# Side-chain changes in a nanobody against a DUF982 protein

The target, a DUF982 domain-containing protein from Phyllobacteriaceae: MAGEAAVQFSVSVWVRDGEIGVSPISTVEEALAFIKEWPVDKRGPLYFVASNSLESAVSKSIAADEARARFMDFCDEAGVLAEGRIAL

The starting nanobody: QVQLQESGGGLVQAGGSLRLSCAASGSISEIYLMGWYRQAPGKQRELVAHSYIDGRTKYADSVKGRFTISRDNAKNTVYLQMNSLKPEDTAVYYCNAIVIEGEDNAQEYWGQGTQVTVSS

Predicted complex (target, then binder):
């Protein structure tokens, strides 16, 4: 359905978007968009688990916050997780 | 297909120790990480510890200094030594593994869980 509301996380995931900036990722669709731009040569096992979990959340096979946890694991390993250090 | 079997849970008094084990079996190519999560009644499942294929470990802040994860790659088994246990450590403990299943694929597996109860 075009225009359907995005699948929301209960709490946004803050990711680094450059040297000093951070951006909130609040939906499964935003998280998918973020990881799809991740360099192919840097895609390790946690990338694939996160990608699969996010796609399962789009199809509602799992809860959005379950996919959020896998996405956070990926972001942490990738060095882009800003949780606990939100830029002002 | 990979199966994870936890063991070693039980009832223990505060200040005591327990050692959990989790063995992976089935069609296993290469295990990227094994680890432990826990879920207390009414709470979300949380990470306790990960042990990575390259020897790195990661711990939740609430267990650092008290819990030690170790791994026997020859047996595809991970262990969690839990010392100085507190009532707040009471939970179902789940084994977790991420298995590399191809050049561009990895799969997550979970055990059925083992109960740890710490009485005061």
């Amino acid at each position: 359905m075009a225009g359907e509301a995005a699948v929301q996380f209960s709490v946004s995931v803050w990711v680094r978007d450059g040297e000093i900036g951070v951006s909130p990722i609040s939906t499964v669709e935003e998280a998918l968009a973020f990881i799809k731009e991740w360099p192919v040569d840097k895609r390790g096992p946690l990338y694939f688990v996160a990608s699969n979990s996010l796609e399962s959340a789009v199809s509602k096979s799992i809860a959005a916050d379950e996919a959020r946890a896998r996405f956070m694991d990926f972001c942490d390993e990738a060095g882009v997780l800003a949780e606990g250090r939100i830029a002002l | 297909q990979v199966q994870l079997q936890e063991s070693g849970g039980g009832l223990v008094q505060a200040g005591g120790s327990l050692r959990l084990s989790c063995a992976a079996s089935g069609s296993i190519s290469e295990i990227y990480l094994m680890g432990w999560y826990r879920q207390a009644p009414g709470k979300q499942r949380e990470l306790v510890a990960h042990s990575y294929i390259d020897g790195r470990t990661k711990y939740a802040d609430s267990v650092k200094g008290r819990f030690t994860i170790s791994r026997d790659n020859a047996k595809n088994t991970v262990y969690l030594q839990m010392n100085s246990l507190k009532p707040e450590d009471t939970a179902v403990y789940y084994c977790n593994a991420i298995v590399i299943e191809g050049e561009d694929n990895a799969q997550e597996y979970w055990g059925q869980g083992t109960q740890v109860t710490v009485s005061s």

The site was largely helical, with a hydrophobic patch (Pro45, Leu46, Phe48, Val49) and a charged stretch (Arg70, Asp73, Asp76, Glu77). The nanobody's CDR3 loop lay on the patch and reached Arg70, while CDR1 and CDR2 met the acidic end. Both chains are numbered sequentially. All structures and binding changes here were computed, not observed.

## E108S

With E108S in CDR3, the modelled interface was essentially unchanged, so the starting nanobody remained the working design. Glu108 had formed a salt bridge with the target's Arg70, which serine only grazed. The binder's Trp110 now packed against that arginine, perhaps compensating.

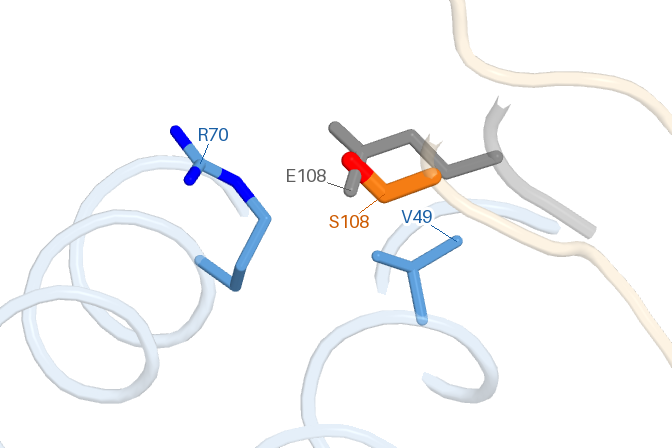
E108S beside target Val49 and Arg70, with the old side chain gray, the new one orange and target residues blue. Only one of the repeated predictions is pictured each time, with dashes for its possible hydrogen bonds; a bond that most other predictions lack is treated as absent in the text.

## K58Y

The CDR2 change K58Y was predicted to destabilize the complex and was dropped. Lys58 had paired with the target's Asp76, a salt bridge that neutral tyrosine cannot make. No reliable binding geometry emerged.

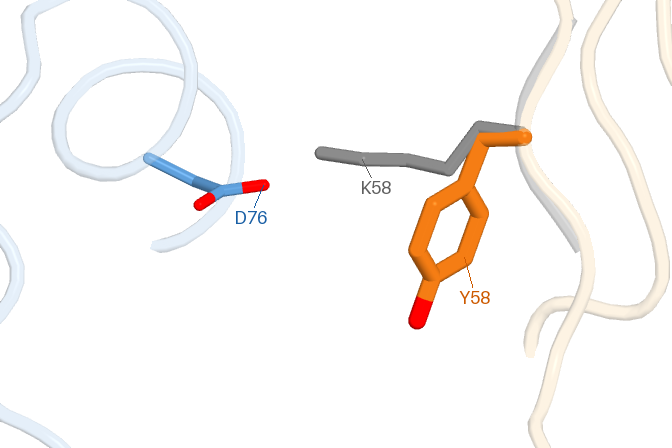
K58Y near target Asp76, overlaid on the earlier pose.

## D104R

D104R, in CDR3, was inferior by the score and was discarded. Asp104 had rested against the target's Phe48. Arginine reversed the charge and added length, but the variant's placement was too uncertain to reveal a cause.

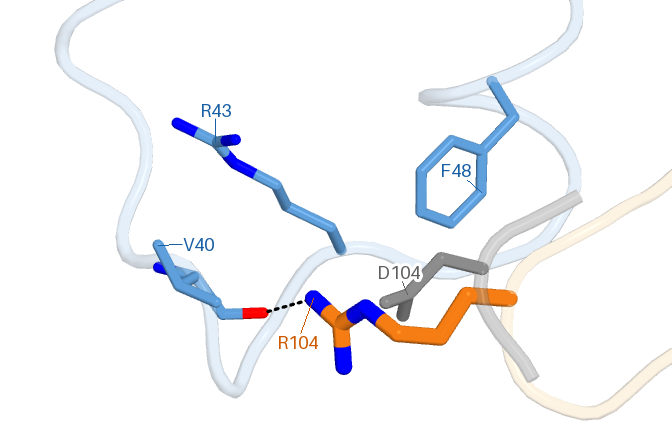
D104R with target Val40, Arg43 and Phe48.

## D104Y

D104Y scored about level with the working design and was not adopted. Tyrosine packed on the target's Phe48 as aspartate had, so an aromatic partner offered no evident advantage.

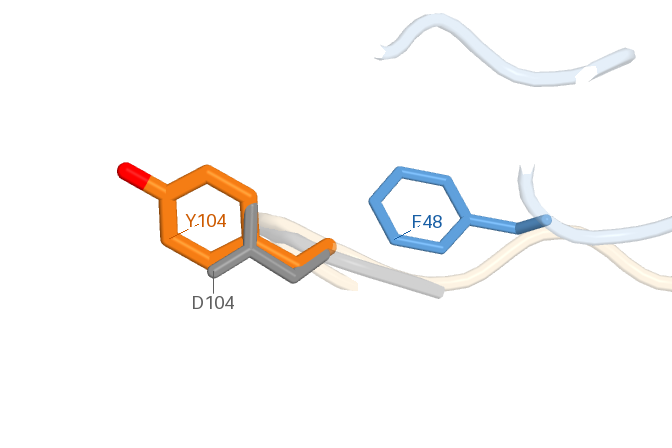
D104Y beside target Phe48.

## L33I

The modelled interface improved with L33I in CDR1, and this variant became the working design. Leucine had scarcely reached the target's Leu46, whereas isoleucine packed against it. The two are equal in size, so branching nearer the backbone probably gave a better fit.

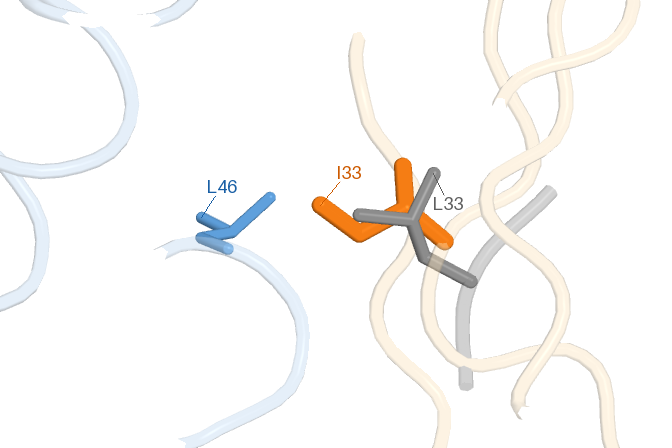
L33I beside target Leu46.

## I98V

Shortening a CDR3 side chain with I98V made little predicted difference and was not kept. Valine preserved isoleucine's packing on the target's Leu46 and Val49, suggesting that the extra carbon was dispensable. The binder's Asn105 also gained a hydrogen bond to target Asn52.

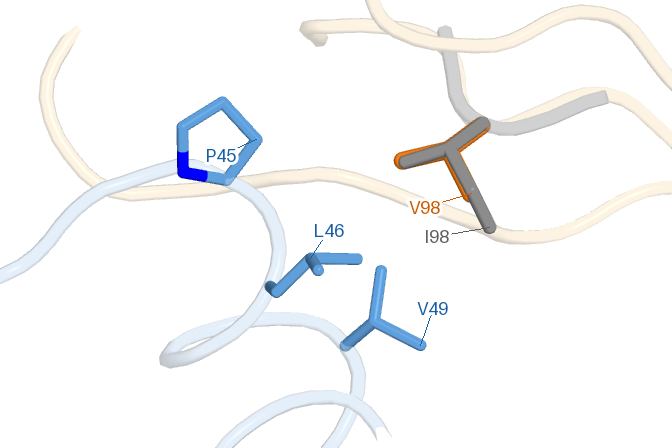
I98V with target Pro45, Leu46 and Val49.

## I98V, N105G and E108S

Combining I98V, N105G and E108S was predicted to destabilize the complex, and the working design stood. The nanobody bound in a different pose. Val98 held its hydrophobic contacts, but Ser108 lay on the target's Pro45, without the salt bridge to Arg70. Position 105 moved from brushing target Phe48 and Asn52 to brushing Arg70 and Asp73. Glycine may have loosened the loop, although it was not tested alone.

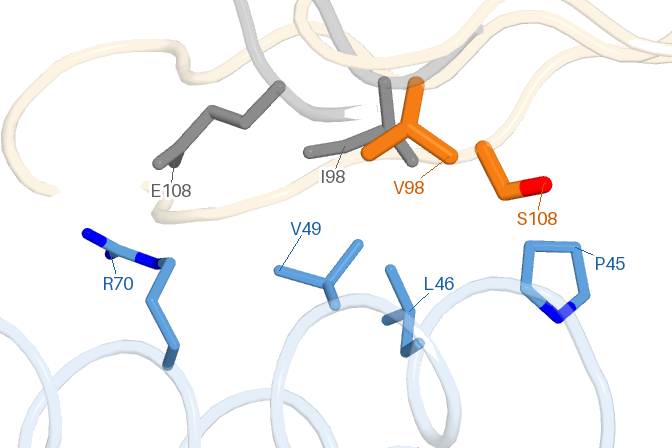
I98V and E108S with target Pro45, Leu46, Val49 and Arg70.

## E30R, I33L and N105G

With E30R, I33L and N105G, the modelled interface deteriorated, and none was retained. Neither residue at CDR1 position 30 engaged the target steadily, and Gly105 only skimmed its Phe48. Restoring Leu33 gave up the packing on target Leu46, a plausible part of the cost.

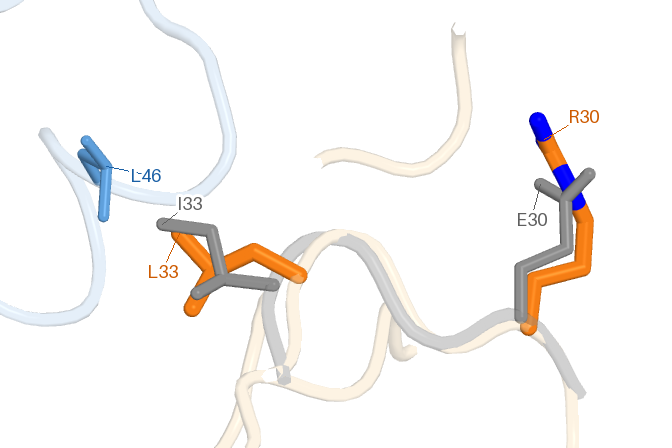
I33L and E30R, shown with target Leu46.

## N96D, I98V and E108S

The variant carrying N96D, I98V and E108S was far superior by the score and became the working design. Asn96, at the base of CDR3, had made no lasting contact. Asp96 packed against the target's Arg70 and formed a salt bridge with it, despite the like charge of target Asp73 nearby.

Ser108 hydrogen-bonded to Arg70 and packed on target Val49, while Val98 stayed on the hydrophobic patch. The framework residue Tyr37 exchanged its hydrogen bond to Arg70 for bonds to the target's Asp73 and Ala69 backbone. Since I98V and E108S had each been neutral alone, Asp96 was the likeliest contributor, though the changes may have cooperated.

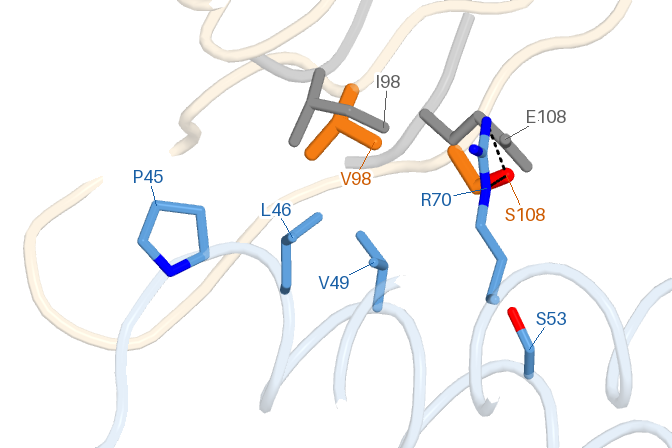
I98V and E108S with target Pro45, Leu46, Val49, Ser53 and Arg70.

## D96N, V98I and Q107E

The modelled interface deteriorated sharply with D96N, V98I and Q107E, so they were set aside. Ile98 packed as valine had, and Glu107 hydrogen-bonded to the target's Asn52, which glutamine had only approached. However, Asn96 lost the salt bridge to target Arg70, and the binder's Ala97 lost its backbone hydrogen bond to the same residue.

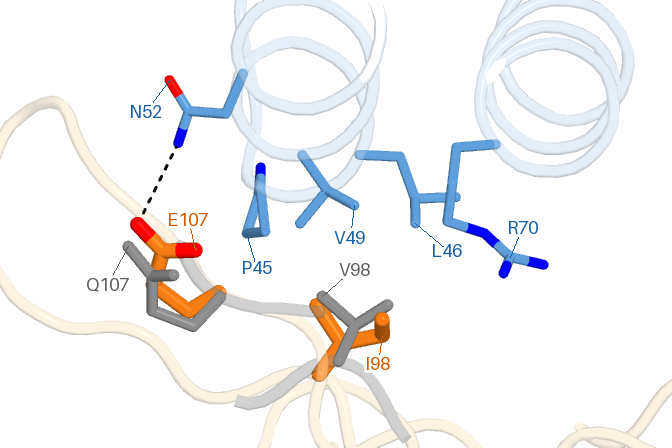
V98I and Q107E with target Pro45, Leu46, Val49, Asn52 and Arg70.

## I33W, I100L and S108W

Together, I33W, I100L and S108W were predicted to destabilize the complex greatly and were not kept. The original residues had met the target's Leu46, Pro45 and Val49, respectively. Bulky tryptophans may have crowded this patch, but no dependable pose was found, and the effects could not be separated.

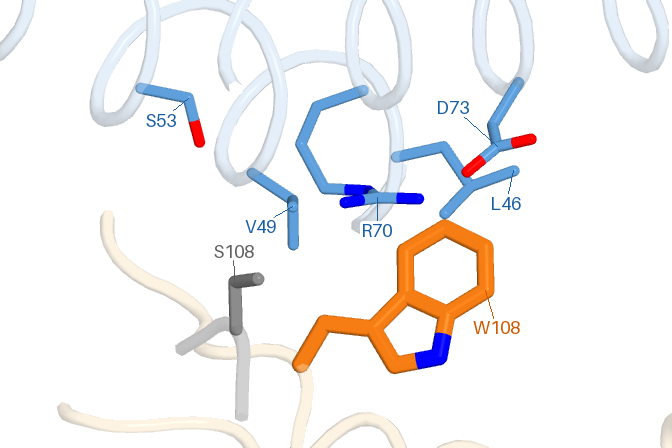
S108W with target Leu46, Val49, Ser53, Arg70 and Asp73.

## Y32D, V98S and D104F

Y32D, V98S and D104F gave a variant far inferior by the score, which was discarded. Tyr32 in CDR1 had packed on the target's Pro45 and Leu46 and hydrogen-bonded to Glu77. Aspartate would remove the ring and bring a negative charge toward that glutamate, while Ser98 would offer less hydrophobic surface. Phe104 resembled the tyrosine tolerated earlier. With no trustworthy pose, these readings remained tentative.

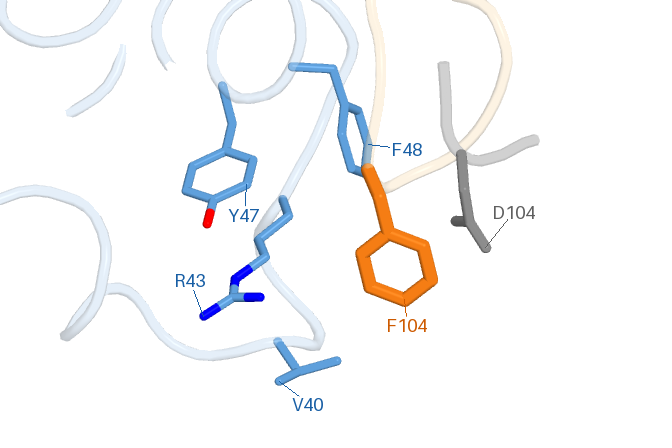
D104F overlaid on the earlier pose, with target Val40, Arg43, Tyr47 and Phe48.

## A97G, E103M and D104S

The CDR3 changes A97G, E103M and D104S were predicted to destabilize the complex and were not adopted. Gly97 kept the backbone hydrogen bond to the target's Arg70, and Ser104 still packed on its Phe48. Met103 lost only a glancing contact with that ring, so the contacts did not explain the decline.

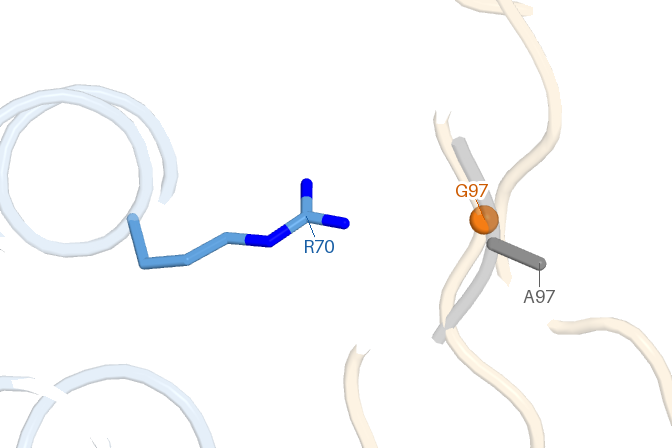
A97G beside target Arg70.

## D96N, D104R and S108D

With D96N, D104R and S108D, the score was much inferior, and the working design stayed. Arg104 packed on the target's Phe48. Asn96 made only a hydrogen bond to target Arg70, while Asp108 took over the salt bridge. The binder's Tyr37 left Ala69, and its Arg56 lost a salt bridge to Glu77. Moving the acid to position 108 did not appear to replace Asp96.

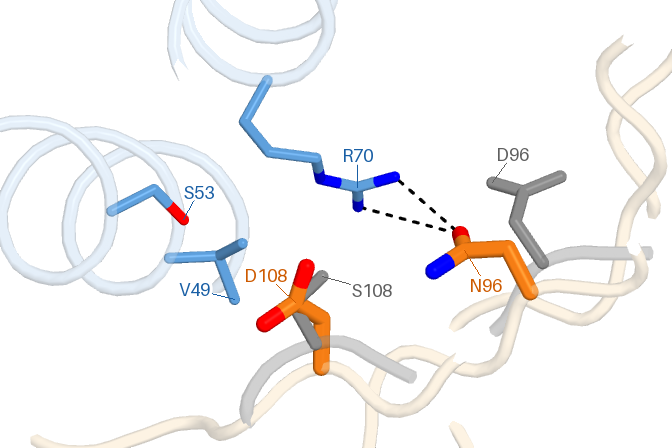
S108D and D96N with target Val49, Ser53 and Arg70.

## D96N

D96N alone was predicted to destabilize the complex severely, so Asp96 was retained. Asparagine has nearly the shape of aspartate but no charge, and it made no steady contact. The binder's Ala97 lost its bond to target Arg70, and Tyr37 switched from Ala69 back to that arginine. This isolated the contribution of Asp96, whose charge probably held Arg70 in place for the neighboring contacts.

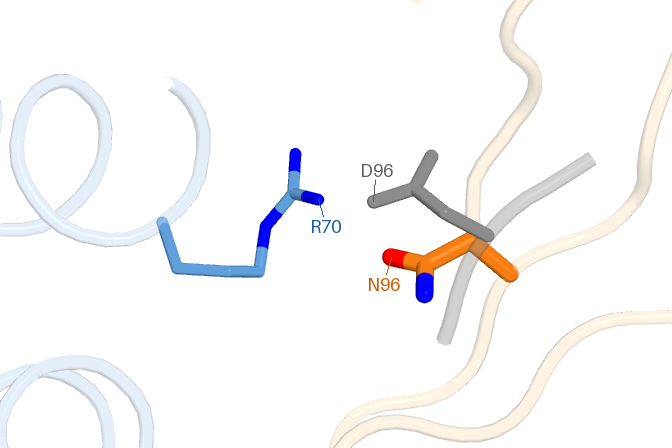
D96N beside target Arg70.

## D96N, N105G and S108D

The modelled interface deteriorated heavily with D96N, N105G and S108D, and they were dropped. Asn96 again disengaged, and Asp108 packed on the target's Val49 without pairing with Arg70. Gly105 could not keep the hydrogen bond to target Asn52, and the binder's Arg56 parted from Glu77.

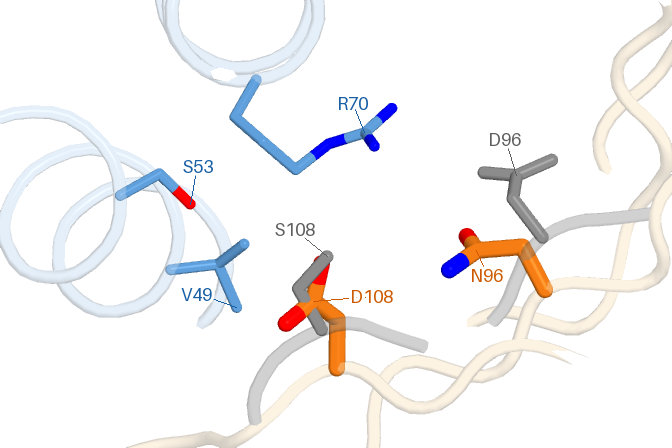
S108D and D96N with target Val49, Ser53 and Arg70.

## The final design

The best design overall carried L33I, N96D, I98V and E108S. Its interface was confidently modelled, and it was far superior to the start by the score.

Final sequence: QVQLQESGGGLVQAGGSLRLSCAASGSISEIYIMGWYRQAPGKQRELVAHSYIDGRTKYADSVKGRFTISRDNAKNTVYLQMNSLKPEDTAVYYCDAVVIEGEDNAQSYWGQGTQVTVSS

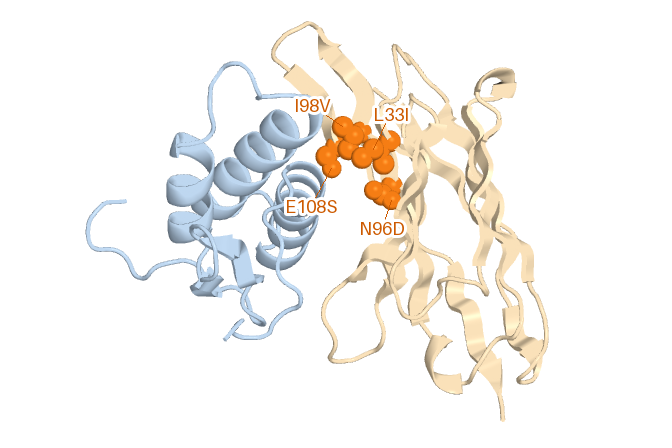
The final complex, with the target pale blue, the binder pale orange and the changed side chains as orange spheres.

## What this target wants

The predictions favored, above all, aspartate at binder position 96 facing the target's Arg70, supported by Ser108 and the Ala97 backbone. On the hydrophobic patch, they favored isoleucine at 33 against Leu46 and accepted valine or isoleucine at 98, with Ile100 on Pro45. At the acidic end, the best model used Tyr32 and Arg56 against Glu77, Lys58 against Asp76, and Tyr37 against Asp73.

The predictions argued against neutralizing Asp96, replacing Lys58 with tyrosine, or placing arginine at 104. Tryptophans at 33 and 108, polar replacements at 32 and 98, and glycine in CDR3 also appeared unfavorable, but were tested only alongside other changes.